The target is the aspartate 1-decarboxylase autocleavage activator PanM from Neiella, or possibly one domain of it: MRLSVQPLQQITPALCQDLAKLPLPEGVDDIESWLQEQQSDVWLATFNAKYIGLLLLSSRQQQLHIDWLVVREATRRRGVGRYLLEQAIAAYPDKETVVAGKDGAIPQLQQYGFLTALGFSDQGHGRWLKAW

The starting design is a 68-residue minibinder: HKLTEDELHDLIVELAFDKVAVEQGYPGKDEMPEPGQTEPEFAAVDERINRHYDELKDEVEAAHEAAQ

The two are predicted to dock like this:
Amino acid sequence: MRLSVQPLQQITPALCQDLAKLPLPEGVDDIESWLQEQQSDVWLATFNAKYIGLLLLSSRQQQLHIDWLVVREATRRRGVGRYLLEQAIAAYPDKETVVAGKDGAIPQLQQYGFLTALGFSDQGHGRWLKAW
Amino acid sequence: HKLTEDELHDLIVELAFDKVAVEQGYPGKDEMPEPGQTEPEFAAVDERINRHYDELKDEVEAAHEAAQ
């Protein structure tokens, strides 16, 4: 399979160029600096040597938080967002749940059906929870 | 208008995905349920998209060059 998921290992010009084509959080001007300053774990999806997906995860106790999850427009609805999340959470065997919602944004992929398709349950107040 | 290499890649991906959707009985990729409810199902759809990508790549690039 040409699609792969890996944590950020090296900040390169190619990575920054590809990330510039994704919807990033408001206020991101210099992608290299933004990645160097990240407090969240950075996870990347690649296809044909192009970075097509970005996931930011932060850890709190036994819970992961999605701080950002985006997939390149051309690859939306292929299941890339699901694959990226599922591969990334497998690296955290001590975690039991992941939340998305109020403090995180998942622009085009967070629309009404996306979180349900990924196995999240609506907890109310804009919070969505996935357990495994 | 000349498309960048990146824009051509995205166009070919979208065309390949539409072909898979039509093969599965949908009008296009926007009407197909998101694949990947399980890893085997996701991998099967991804493999089909990749095959159509490879088949379409030369044709789409040639058509783009001819339109310059």

The site on the target takes in the N-terminus (M1 to L3), the helical K21, the stretch around F47 and K50, and an arginine-rich loop from R72 to G79 that leads into the helix bearing Y83. The starting design has no reliable pose on it. All structures and binding effects here are computed rather than measured, so they may be mistaken. Each step is compared with the incumbent, the best design up to that point.

What does H to W at position 9, in the binder's first helix, do? It comes out ahead in the prediction and becomes the incumbent. The design now has a defined pose, with W9 against the target's F47, K50, I52, R72 and T75. The broad indole probably serves as an anchor, covering hydrophobic side chains and the nonpolar stems of lysine and arginine.

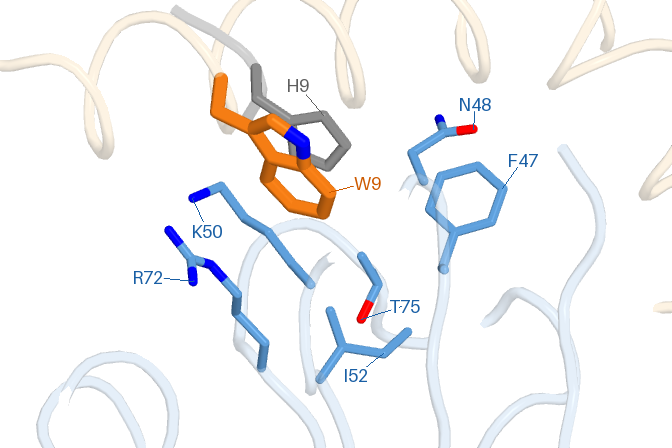
H to W at position 9 beside the target's F47, K50, I52 and R72, with the old side chain gray, the new one orange and target residues blue. In every panel, a dashed line is a polar contact in that particular model; the text goes by what most predictions agree on, which may be fewer bonds.

How about E to R at position 14 with M to P at loop position 32? The prediction is about level, so the incumbent stays. R14 keeps the glutamate's contact with the target's A74 and adds a salt bridge to its E73. P32 loses the backbone hydrogen bond that methionine made to the target's R77. The pose shifts, and gains and losses may simply cancel.

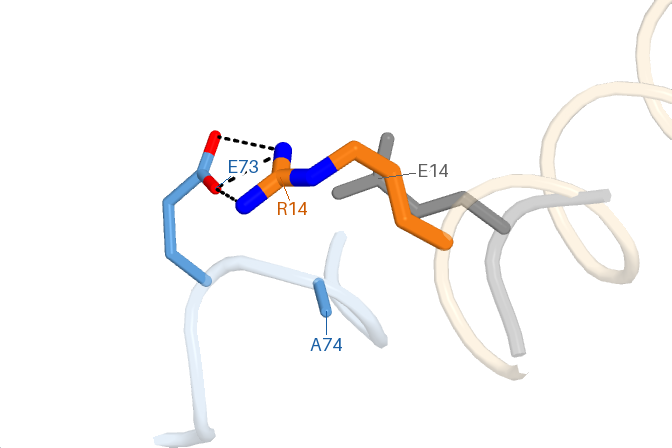
E to R at position 14, with the target's E73 and A74.

And E to R at position 14 alone? This comes out behind and is dropped. The same salt bridge forms, while the binder's E34 loses touch with the target's G79. The contacts don't clearly explain the setback, though the comparison suggests that proline at 32 was offsetting it.

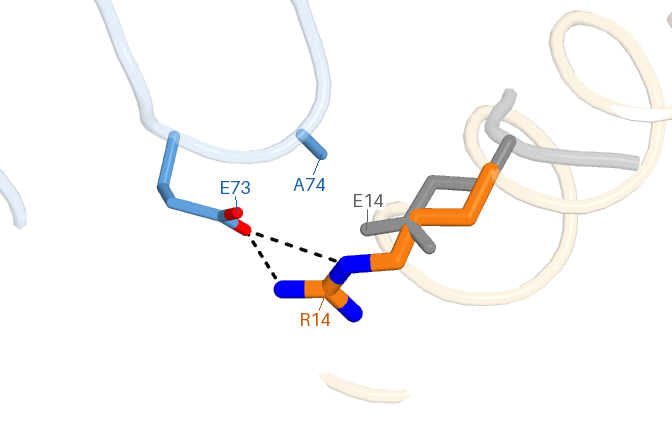
The lone replacement of E by R at position 14, near the target's E73 and A74.

What happens with E to F at position 41 and F to H at position 42, in the second helix? The pair pulls ahead in the prediction and is kept. Position 41 has no lasting target contact either way. F42 lay against the target's L3, R78, G79 and Y83; in a shifted pose, H42 still meets L3 and G79 and hydrogen-bonds to the R78 backbone. A polar ring plausibly suits exposed backbone, but neither replacement is tested alone.

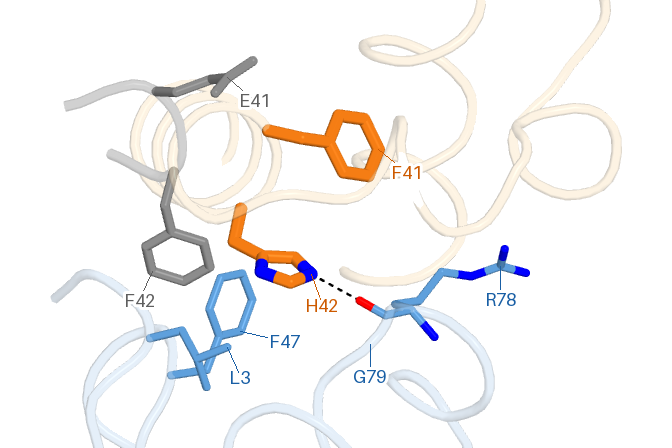
F to H at position 42 and E to F at position 41 near the target's L3, F47, R78 and G79, with the old binder laid onto the new pose.

Does Q to M at position 37 matter? It comes out ahead, giving a new incumbent. Both side chains rest on the target's R78, and methionine may fit the arginine's nonpolar stem better. The gain could also be indirect, since the binder's E34 picks up a hydrogen bond to the backbone of the target's G79.

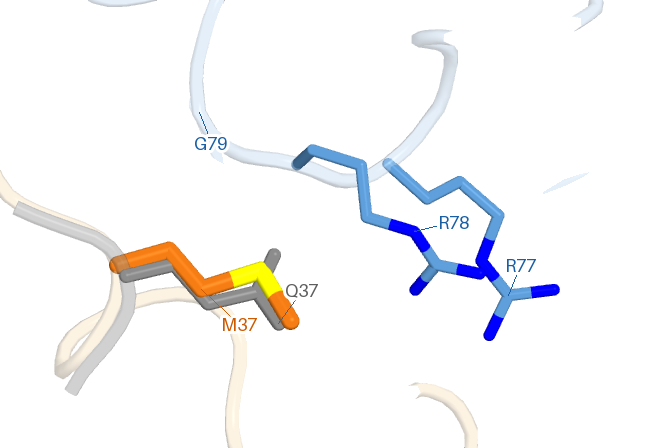
Q to M at position 37, with the target's R77, R78 and G79.

What comes of D to I at position 30, E to K at 34, D to Y at 46 and I to A at 49? The variant falls far behind and is discarded. The binder loses D30's salt bridge to the target's R78, E34's bond to the G79 backbone, and D46's hydrogen bonds to M1, R2 and N48. Y46 finds other partners in a shifted pose, and A49 only grazes the target's F47. Stripping three acids from a binder facing so many arginines is a likely cause, though no single replacement can be blamed.

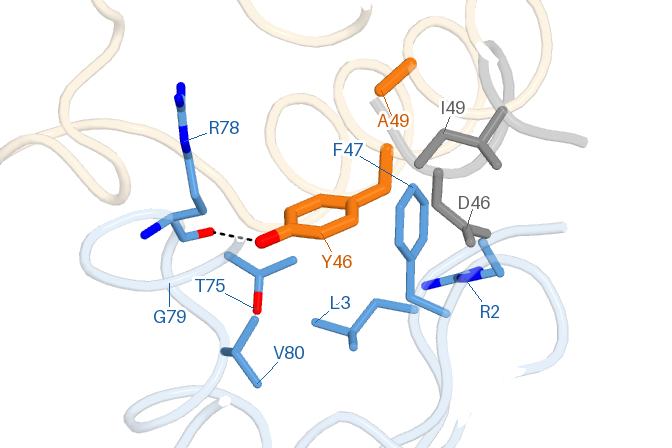
D to Y at position 46 and I to A at position 49 near the target's R2, L3, F47 and R78, with the old binder laid onto the new pose.

How does the design take D to E at position 6, D to W at 10, E to D at 34 and F42's successor, H, to T at 42? It lands far behind in the prediction, with no reliable pose, and the incumbent stands. D6 had formed salt bridges with the target's K21 and R72, and D10 another with R72. Tryptophan cannot replace that charge, and the shorter residues at 34 and 42 may not reach the target's backbone. Any of these could contribute.

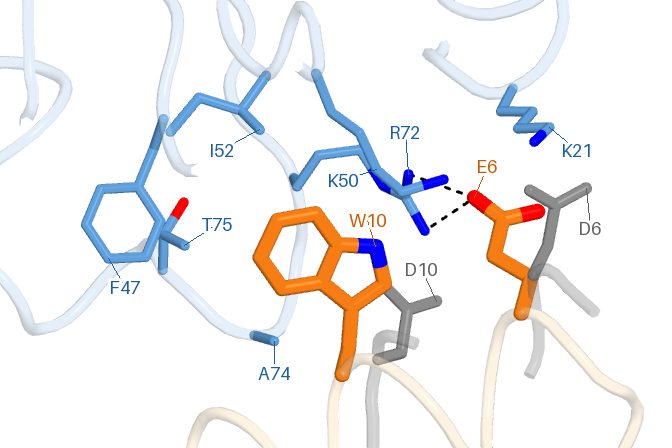
D to W at position 10 and D to E at position 6, with target residues including K21, K50, R72 and A74.

What about E to M at position 39? It comes out behind and is not kept. E39 both touched the target's Y83 and hydrogen-bonded to it. Methionine touches Y83, R2 and L3 but gives up the bond, suggesting that extra nonpolar contact is a poor trade for a carboxylate here.

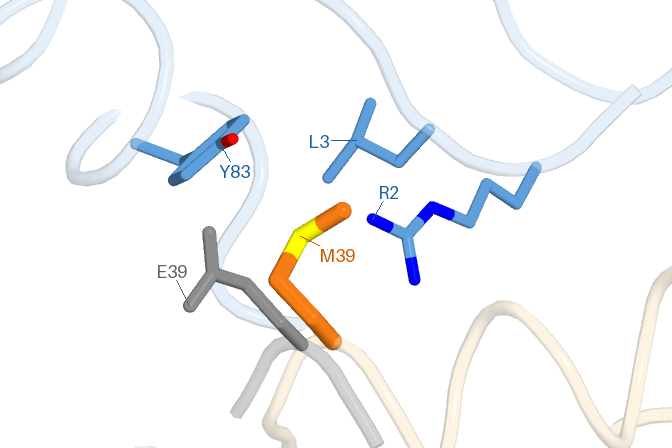
E to M at position 39, with the target's R2, L3 and Y83.

Where do D to L at position 6 and V to L at position 13 lead? The design ends far behind, without a dependable pose, and is set aside. Leucine cannot keep D6's salt bridges to the target's K21 and R72. V13 only brushed the target's F47, A74 and T75, but a longer side chain might still crowd that spot.

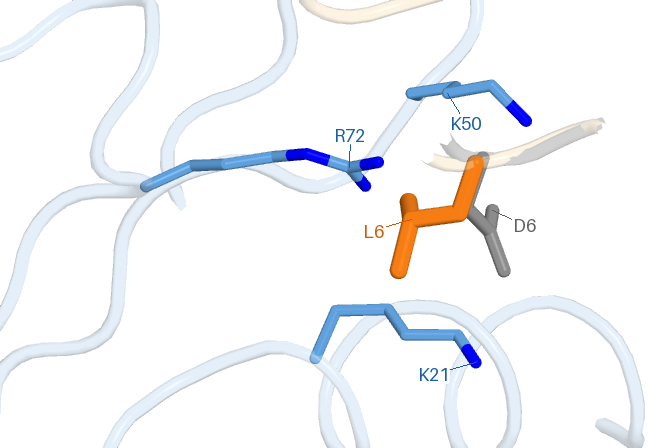
D to L at position 6 near the target's K21, K50 and R72, with the variant laid onto the earlier design's pose.

What is the effect of R to Y at position 48? The prediction hardly moves, and the incumbent remains. Neither side chain holds a contact with the target, which probably explains the indifference.

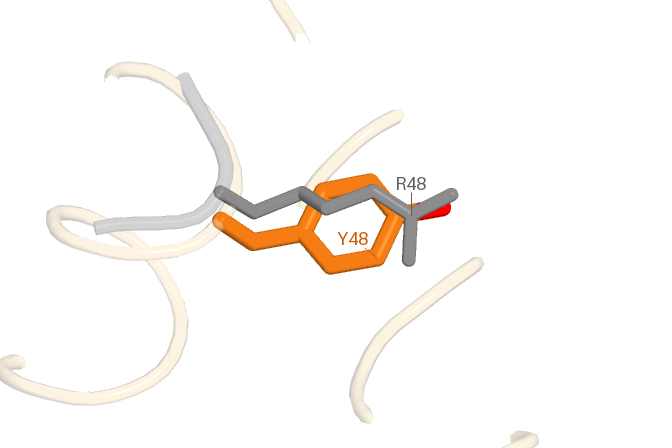
R to Y at position 48, with no target residue close enough to be drawn.

How do E to K at position 39 and N to G at position 50 fare? They come out far behind, the pose becomes uncertain, and both are dropped. The old residues hydrogen-bonded to the target's Y83 and N48, respectively. Lysine brings positive charge to an already basic surface, and glycine tends to loosen a helix, so either could be responsible.

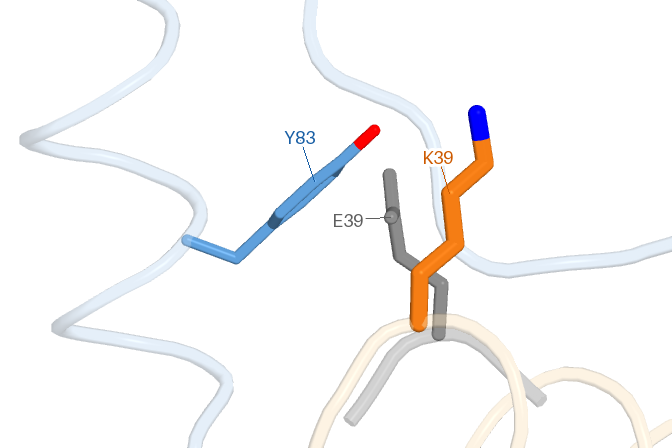
E to K at position 39, with the target's Y83.

What follows from D to W at position 10, V to H at 13 and F to I at 17? This variant trails far behind in the prediction and is rejected, having no reliable pose. It gives up D10's salt bridge to the target's R72 and the F17 ring that lay against the target's F47 and R78. Both variants with W10 have now lost their pose, though each carried other replacements.

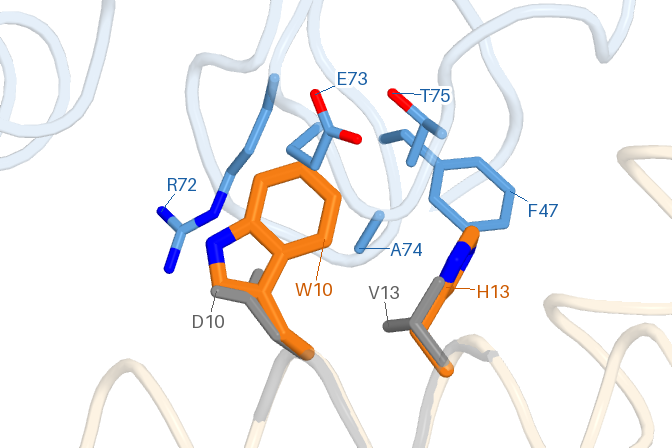
D to W at position 10 and V to H at position 13 near the target's F47, R72 and A74, with the variant laid onto the earlier design's pose.

What if L to A at position 11 joins E to R at 14 and M to P at 32? The trio comes out ahead and takes over as incumbent. R14 again pairs with the target's E73, P32 skims the target's R77 to G79, and position 11 makes no steady contact. Elsewhere, the binder's D18 gains a salt bridge to the target's R78, and W9 a hydrogen bond to its N48. The incumbent has changed since R14 and P32 were first tried, so A11 cannot be given the credit.

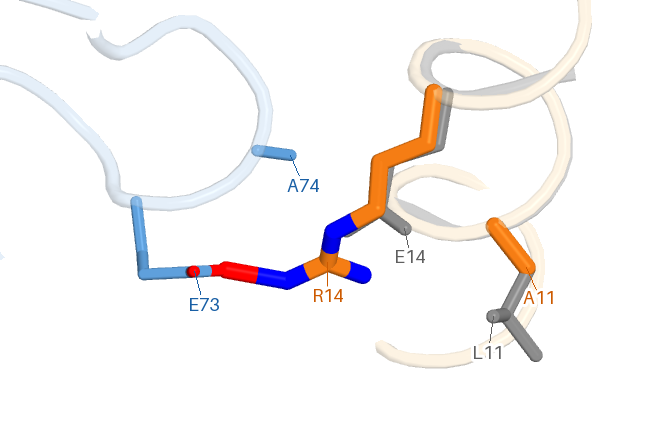
E to R at position 14 and L to A at position 11, with the target's E73 and A74.

How does E to Y at position 39 compare? It finishes far behind and is discarded. Tyrosine still touches the target's Y83 but hydrogen-bonds to R82 and E86 instead, while the binder's P35 and T38 lose their contacts with this helix and the adjoining G79. The bulky ring may disturb the local fit. Every variant lacking E39's negative charge has fallen behind.

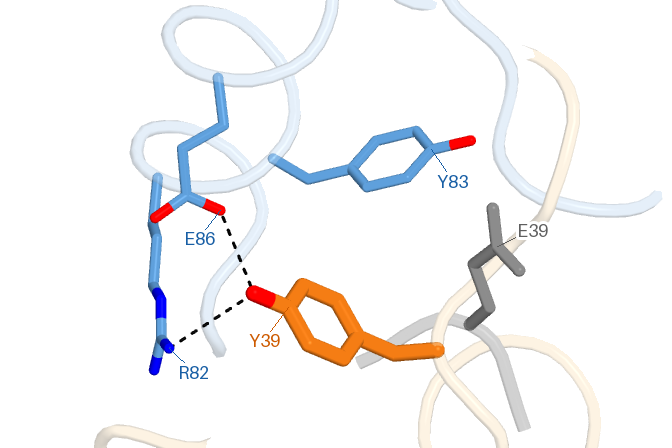
E to Y at position 39, with the target's R82, Y83 and E86.

What does R to W at position 14 bring? It comes out behind, so arginine stays. Tryptophan only grazes the target's A74 and R78, and both the salt bridge to E73 and the binder's D18 bridge to R78 disappear. Arginine seems useful in this setting, although it was a setback on its own earlier.

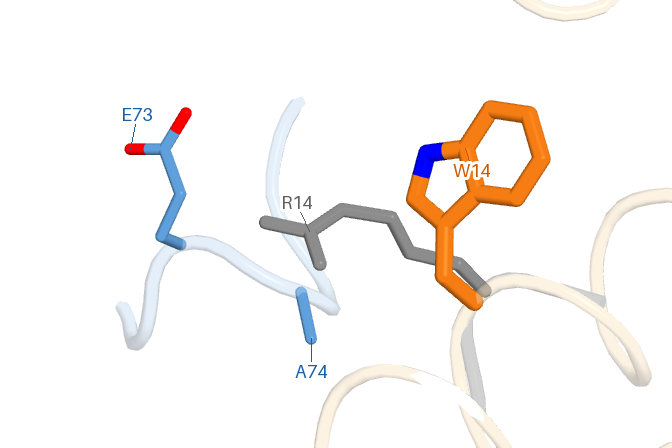
R to W at position 14, with the target's E73 and A74.

And A to G at position 43? The result is roughly a tie, leaving the incumbent in place. Losing the methyl group thins the contact with the target's R2, while the binder's W9 and V13 gain contact with the target's F47. E39's hydrogen bond to the target's Y83 also lapses, so that bond alone may not explain the preference for glutamate.

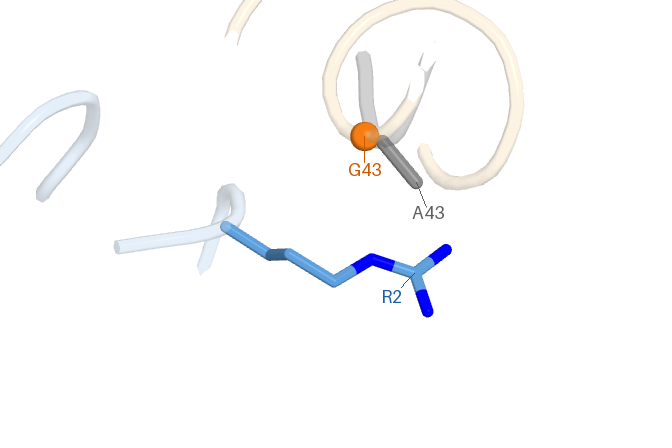
A to G at position 43, with the target's R2.

What results from Y to F at position 26, P to M at 33, M to Q at 37 and H to N at 52? The set moves ahead in the prediction and is kept. M33 rests on the target's R78, as proline did. The other positions have no steady target contact, including 37, which returns to its original glutamine. The binder's W9 and V13 settle against the target's F47, but they did so in the tied step too, so the reason for the gain is unclear.

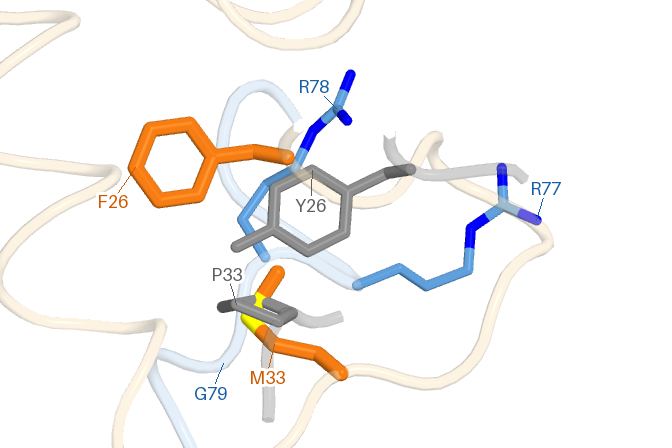
P to M at position 33 and Y to F at position 26, with the target's R77, R78 and G79.

That design is the best overall, far ahead of the start in the prediction and with a confidently modelled interface: HKLTEDELWDAIVRLAFDKVAVEQGFPGKDEPMEPGQTEPFHAAVDERINRNYDELKDEVEAAHEAAQ

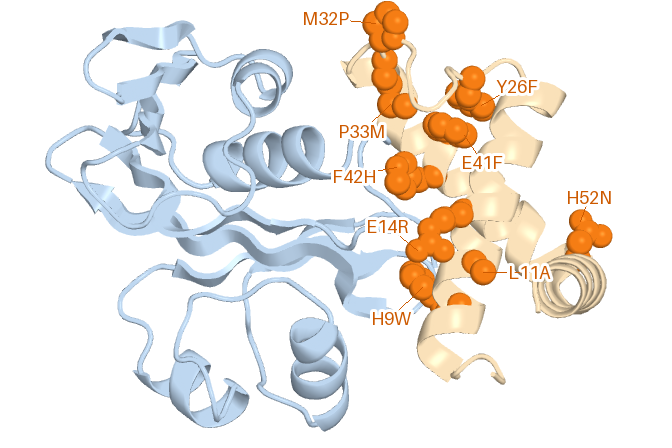
The whole final complex, with the target pale blue, the binder pale orange and the side chains that differ from the start as orange spheres.

The predictions favor a binder with a large aromatic at position 9, lying across the target's F47, K50, I52 and R72. This is the best-supported gain, and the binder's V13, F17 and V45 complete the nonpolar cover around the target's F47. They also favor acids facing the target's basic residues: D6 and D10 at K21 and R72, and D18 and D30 at R78 and R77. On the second helix, the preferred design has glutamate at 39 against the target's Y83, histidine at 42 bonded to its R78 backbone, and aspartate at 46 bonded to its N-terminus and N48. Arginine at 14 can pair with the target's E73, but its value depends on the surrounding sequence.

The main thing to avoid, in these predictions, is trading interface acids for hydrophobic or positive side chains. That evidence is direct at position 39 and comes from combined replacements at 6, 10, 30, 34 and 46. Positions 43 and 48 tolerate the replacements tried there.